# Designing a minibinder against a Roseobacter DUF2059 protein

The target is a DUF2059 domain-containing protein from uncultured Roseobacter sp.

Target sequence: MRFLNIFFIVAFAGMASAQDAAQLQAAKGFVDSAGQQAVLDKMLSVERVLSQTGLTPDKIPDGKEPVIREIIAEELGQIRPALEKEMSETAAEVYTAEEIAALTAFYNSDAGASAVAKTELFQTLTLRSFGPTFREARQRMAERLQAELAN

Starting binder sequence: SKEINAIFDNFFDASDDMDEAYDDWVKDAEDVTLDNVSDIVDKFIADAVKVREDFLEKNKDLDPAVVQLLDNLLMWPPTVFYPEKAAAYS

All structures and binding effects here are computational predictions, with no experimental measurement behind them.

Trial 1. The binder replacements F8N, V26W and L34I are together predicted to be deleterious. In the first helix, F8 lies against target A142, L145, Q146 and L149, whereas the small, polar N8 reaches only Q146. It makes a hydrogen bond there, probably a poor exchange for the ring's hydrophobic cover. W26 keeps the contact with target R128, while I34, in a loop, loses target L121. The starting design remains the current lead.

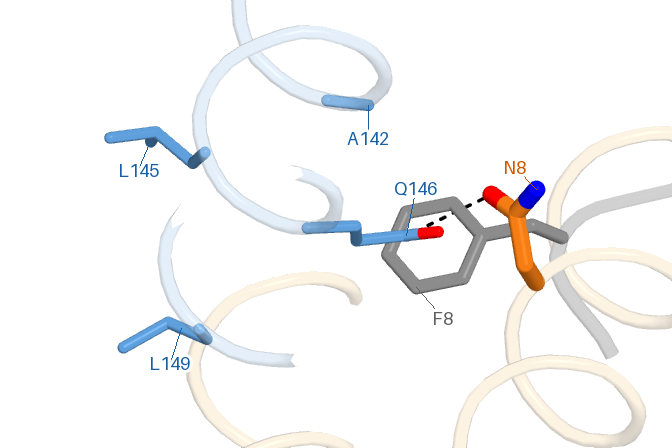
F8N beside target A142, L145, Q146 and L149, with the old side chain gray, the new one orange and target residues blue. Only one of the repeated predictions is pictured each time, with dashes for its possible hydrogen bonds; the description keeps to bonds found in a majority of the models.

Trial 2. Y22W, V32E and L73K are predicted to be deleterious as a set. W22 still meets target L127 and G131 but lacks tyrosine's hydrogen bonds to the backbone of target L127 and R128. E32 loses target L125. In the third helix, L73 rests on target R138, M141 and A142, while K73 finds no stable partner, plausibly because its charge suits neither the nonpolar surface nor the arginine.

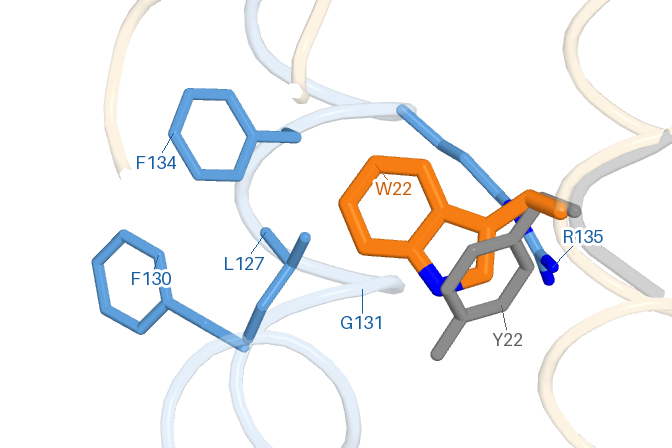
Y22W with target L127, F130, G131, F134 and R135, the old binder overlaid on the new pose.

Trial 3. Combining E30Q, L34Y and L73Y is predicted to be roughly neutral, so the current lead stays. Binder position 30 only grazes target R128 either way. Y34 trades target K118 and L121 for A117 and a backbone hydrogen bond to target K42. Y73 shifts to target L145 and, unlike lysine, stays on the hydrophobic surface. Gains and losses may simply cancel.

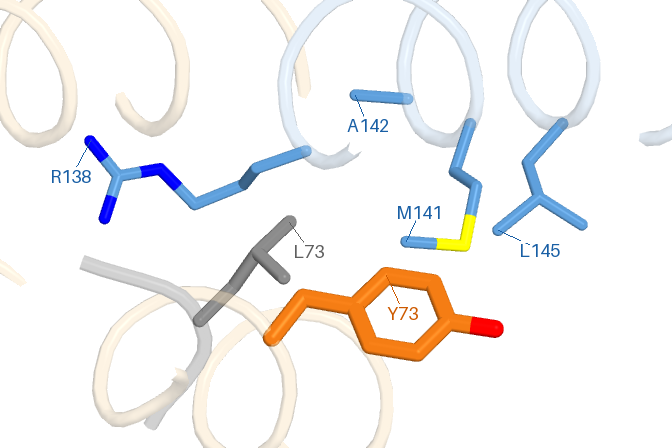
L73Y with target R138, M141, A142 and L145.

Trial 4. With D19E, D23K and Y82W, the predicted effect is about neutral, and none is kept. E19 holds the salt bridge to target R135 but loses the one to R138, and K23 gives up its own bridge to R135. W82 preserves a hydrogen bond to target T124 and contact with L127. Some of this charge pairing appears dispensable.

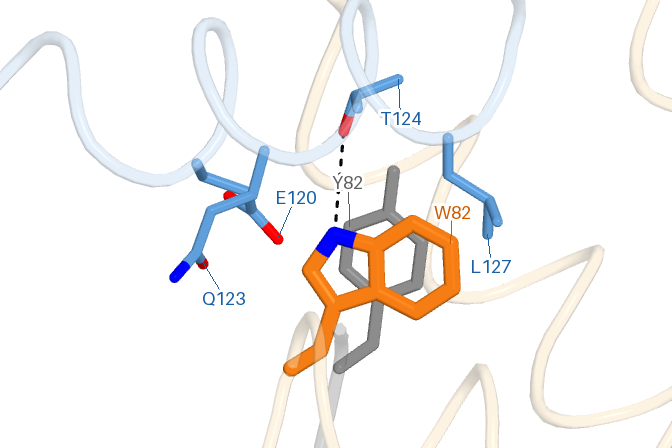
Y82W with target E120, Q123, T124 and L127.

Trial 5. D9N, V37I and L74M are predicted to be deleterious. Binder position 9 stays peripheral. In the second helix, the larger I37 keeps target E120 but exchanges T124 for L121, and M74 loses a backbone hydrogen bond to target R138. Binder M18, Y22 and P77 also shed contacts, hinting at a shifted fit, but no clear cause emerges.

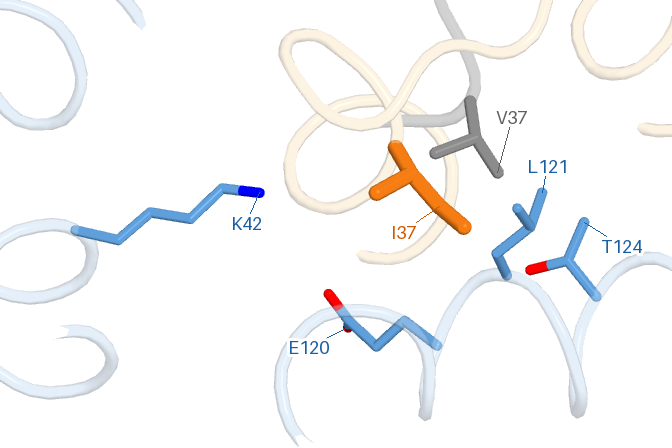
V37I with target K42, E120, L121 and T124.

Trial 6. The combination F8M, F11R and F81Y is predicted to be strongly deleterious. M8 retains only target Q146. F11 lies against target R138 and A142, and arginine instead brings a positive charge close to R138. Since Y81 keeps the contacts of F81, the lost packing and likely repulsion on the first helix are the more plausible causes.

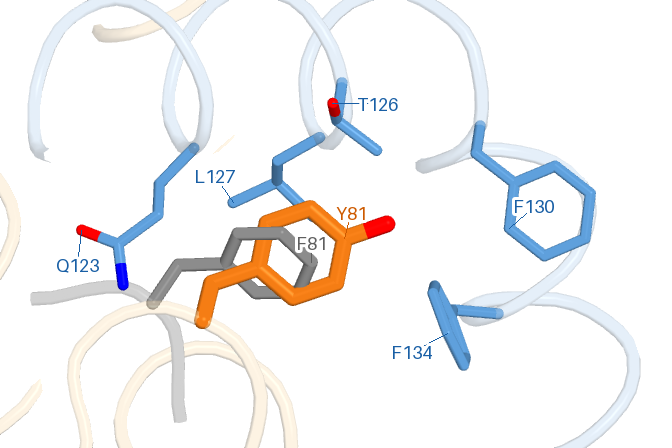
F81Y with target Q123, T126, L127, F130 and F134.

Trial 7. F11Y, S38Y and F44Y are together predicted to be beneficial, and this design becomes the current lead. Y11 and Y44 preserve their rings' contacts, with target R138 and A142 and with target L127 respectively. S38 scarcely reaches target E120, but Y38 lies against target K42, R48 and E120, whose long side chains offer a ring some nonpolar surface. Binder D39 also gains a salt bridge to target R48 and a hydrogen bond to S51. This wider footprint may explain the gain, though no replacement is tested alone.

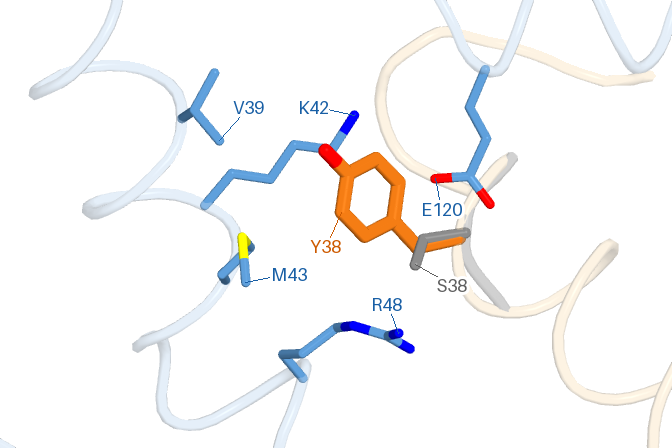
S38Y with target V39, K42, M43, R48 and E120, the old binder overlaid on the new pose.

Trial 8. I4F, L73K and Y82V are predicted to be strongly deleterious. F4 keeps target L149 but loses A150, and K73 again leaves the patch around target M141. V82, short and unable to hydrogen-bond through its side chain, loses target T124 and L127. Separate parts of the interface thus give way at once.

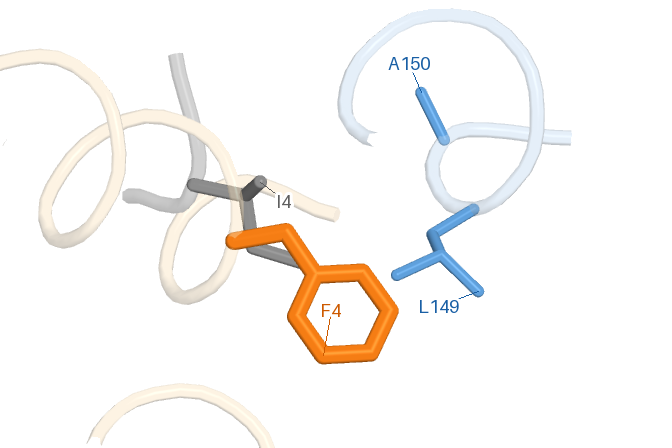
I4F with target L149 and A150.

Trial 9. A nearly neutral effect is predicted for L34V, D39Q and Y82H, leaving the current lead in place. V34 keeps only target K118, uncharged Q39 loses the salt bridge to target R48, and H82 moves from target T124 and L127 to Q123. Binder V37 and Y38 pick up other contacts, but these do not clearly explain why so many losses are tolerated.

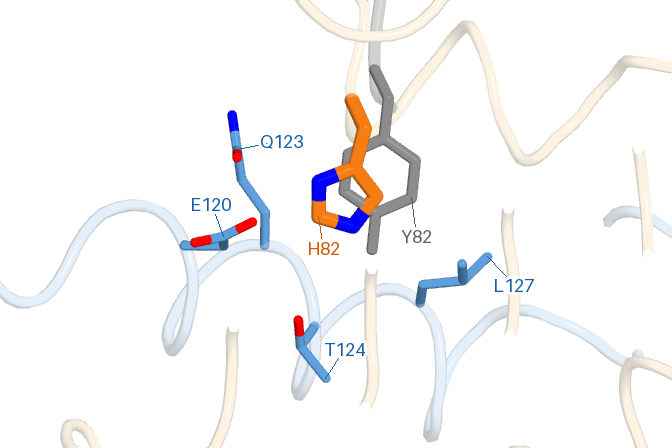
Y82H with target E120, Q123, T124 and L127.

Trial 10. F8Y, Y11S and F81L are predicted to be strongly deleterious. Y8 keeps most of the old contacts but misses target L149, and the small S11 no longer reaches target R138 or A142. In the fourth helix, F81 spans target Q123, T126, L127 and F134, whereas leucine touches only L127. Removing the rings at binder positions 11 and 81 probably leaves too much surface uncovered.

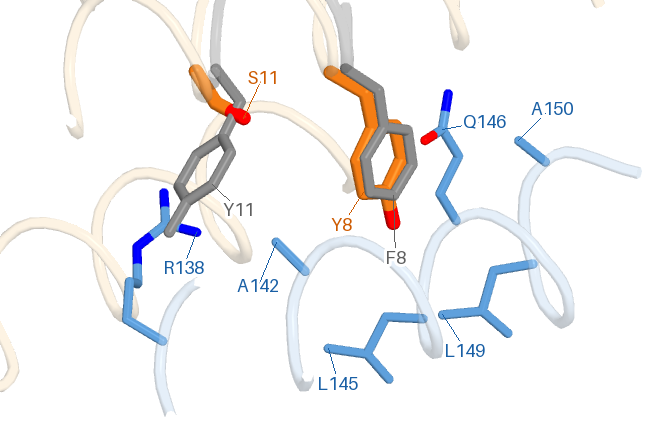
F8Y and Y11S with target R138, A142, L145, Q146, L149 and A150.

Trial 11. For F8H, D39E and F81L, the predicted effect is deleterious. H8 hydrogen-bonds to the backbone of target Q146 but abandons A142, L145 and L149, suggesting that a small polar ring cannot stand in for phenylalanine. E39 loses the bridge to target R48 despite keeping its charge. L81 again covers only target L127, though its backbone bonds to Q123.

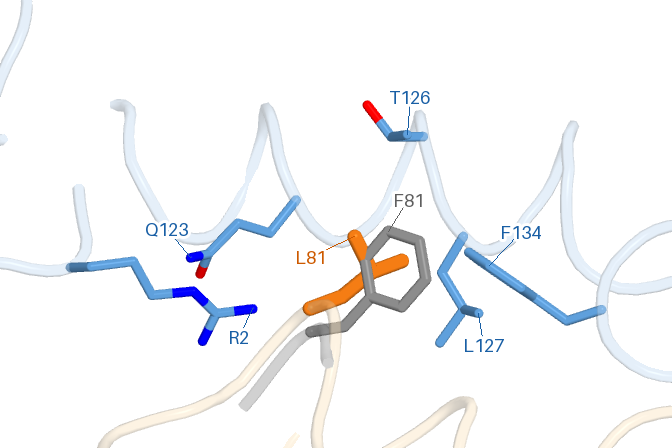
F81L with target R2, Q123, T126, L127 and F134.

Trial 12. I4M, F8L and E30L are predicted to be deleterious. M4 loses target A150, and L30 loses a backbone hydrogen bond to target R128. L8 is hydrophobic yet contacts only target Q146, much as methionine does, which suggests that this site needs the breadth of a ring as well as nonpolar character.

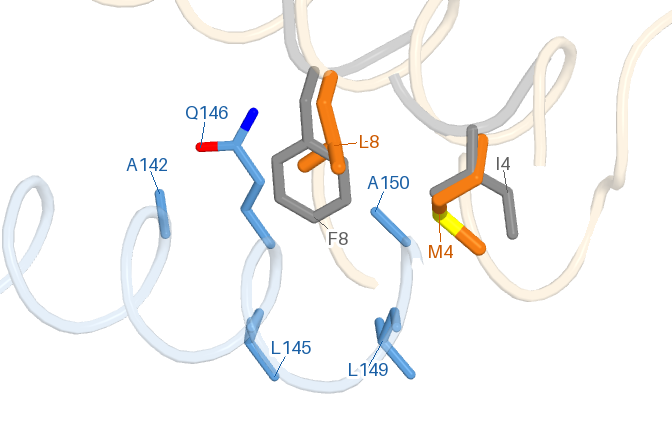
F8L and I4M with target A142, L145, Q146, L149 and A150.

Trial 13. Together, I4D, D19E and Y44M are predicted to be deleterious. D4 puts a charge near the hydrophobic target L149 and loses that contact, while M44 hardly reaches target L127. E19 loses a backbone hydrogen bond but keeps its salt bridges to target R135 and R138. As D19E also appears in a neutral trial, the lost packing is the likelier cost.

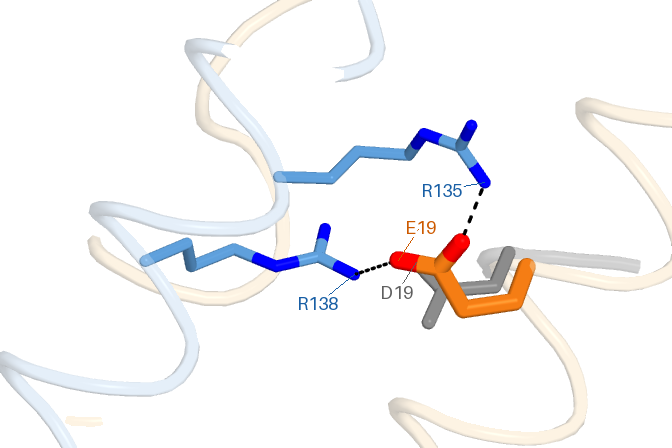
D19E with target R135 and R138.

Trial 14. D19E, V32D and F81D are predicted to be strongly deleterious. The complex cannot be modelled reliably, so the new contacts are unknown. In the current lead, V32 lies against target L121, T124 and L125, and F81 covers the patch around target L127 and F134. Burying aspartates on such nonpolar surfaces would be expected to be costly.

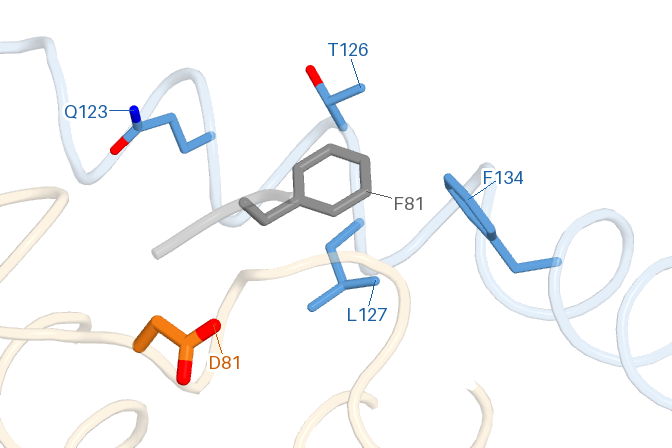
F81D with target Q123, T126, L127 and F134, the variant overlaid on the earlier design's pose.

Trial 15. The set N5T, Y22L and Y38S is predicted to be deleterious. T5 loses the hydrogen bond to target Q146. L22 keeps only target G131, giving up L127, P132 and the hydrogen bonds to the target backbone. Returning to S38 removes the packing against target K42, R48 and E120. Each replacement shortens a side chain's reach, so all may contribute.

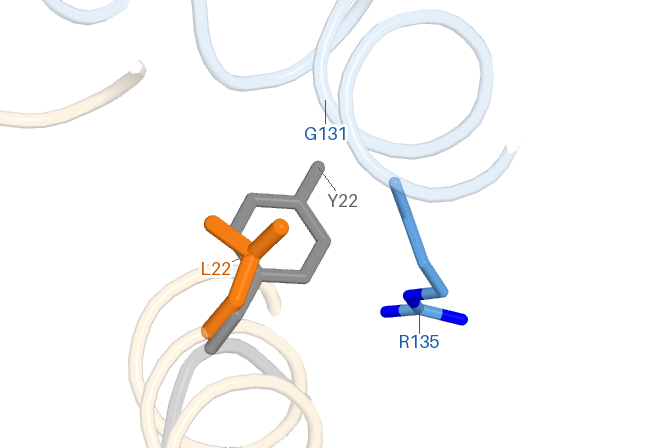
Y22L with target G131 and R135, the old binder overlaid on the new pose.

Trial 16. W25F, L34M and D42L are predicted to be beneficial, giving a new current lead. F25 covers target T124, L127 and R128 just as tryptophan does. The flexible M34 keeps target K118 and L121 and adds A117, though a backbone hydrogen bond to target K42 goes. Binder L42 exchanges a salt bridge with target R48 for packing against S51, and Y38 gains a hydrogen bond to target Q52. Better packing may outweigh the lost polar contacts, but the credit belongs to the set.

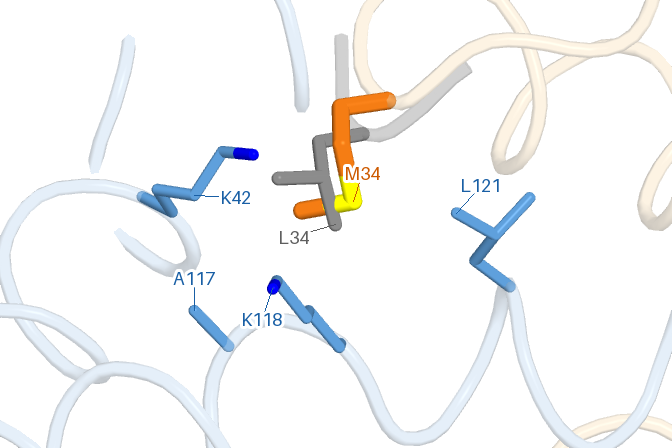
L34M with target K42, A117, K118 and L121.

Trial 17. Y38L, F81V and A88M are predicted to be strongly deleterious. L38 keeps target R48 but loses both the packing and the hydrogen bond with Q52. V81 makes no lasting target contact, apparently too short to reach the surface F81 covers. Binder position 88 is marginal before and disengaged after, so the lost rings probably matter most.

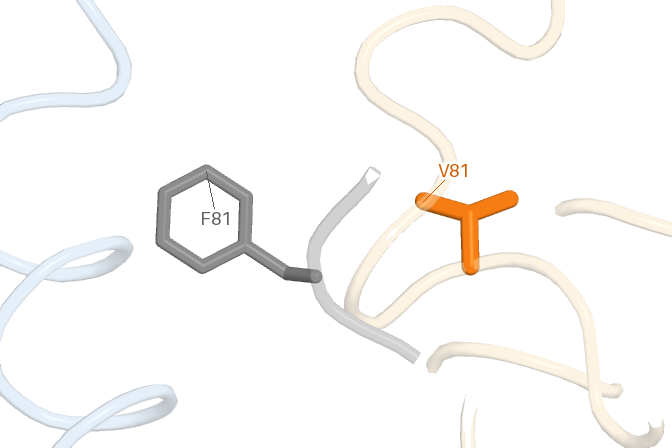
F81V, with the old binder overlaid on the new pose and no target residue near enough to draw.

Trial 18. F8Y, D19K and Y38D are predicted to be deleterious. Y8 matches the current lead's contacts with target A142, L145 and Q146. K19 loses the salt bridges to target R135 and R138 and brings a positive charge to that basic site. D38 pairs with target R48 but loses Q52 and sits near the like-charged target E120. The charge changes are the likelier causes.

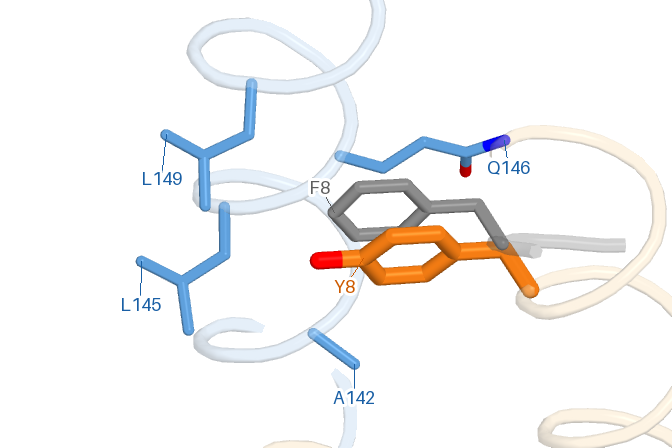
F8Y with target A142, L145, Q146 and L149.

The best design overall comes from trial 16 and carries F11Y, W25F, L34M, S38Y, D42L and F44Y. It is predicted to be much better than the starting design, and its interface is modelled with confidence.

Final binder sequence: SKEINAIFDNYFDASDDMDEAYDDFVKDAEDVTMDNVYDIVLKYIADAVKVREDFLEKNKDLDPAVVQLLDNLLMWPPTVFYPEKAAAYS

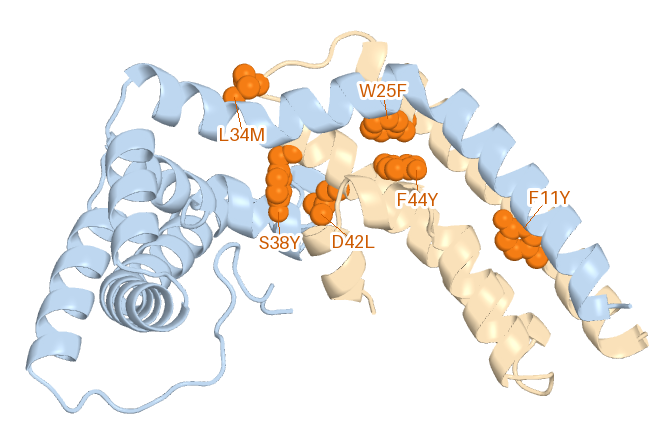
The final complex, with the target pale blue, the binder pale orange and side chains that differ from the start as orange spheres.

The predictions favor broad hydrophobic and aromatic coverage of this target's helices, although every trial changes several positions, so single-residue preferences are inferences. Binder I4 and F8 cover target A142 to A150, and F81 covers the patch around target L127 and F134. Every set that replaces one of them fares worse, even with tyrosine at 8 or 81. The predictions also favor a ring at binder position 11 beside target R138, Y22 for its hydrogen bonds to the target backbone, and Y38 against target R48 and Q52.

Around these, the favored binder has rings at 25 and 44 near target L127, nonpolar side chains at 32, 34, 42 and 73, and an acid at 19 facing target R135 and R138. Binder positions 23 and 39 appear more forgiving, as does 82 when it keeps a ring. The predictions argue against shrinking the central aromatic side chains, placing charges on hydrophobic patches, and pointing lysine or arginine toward target R138.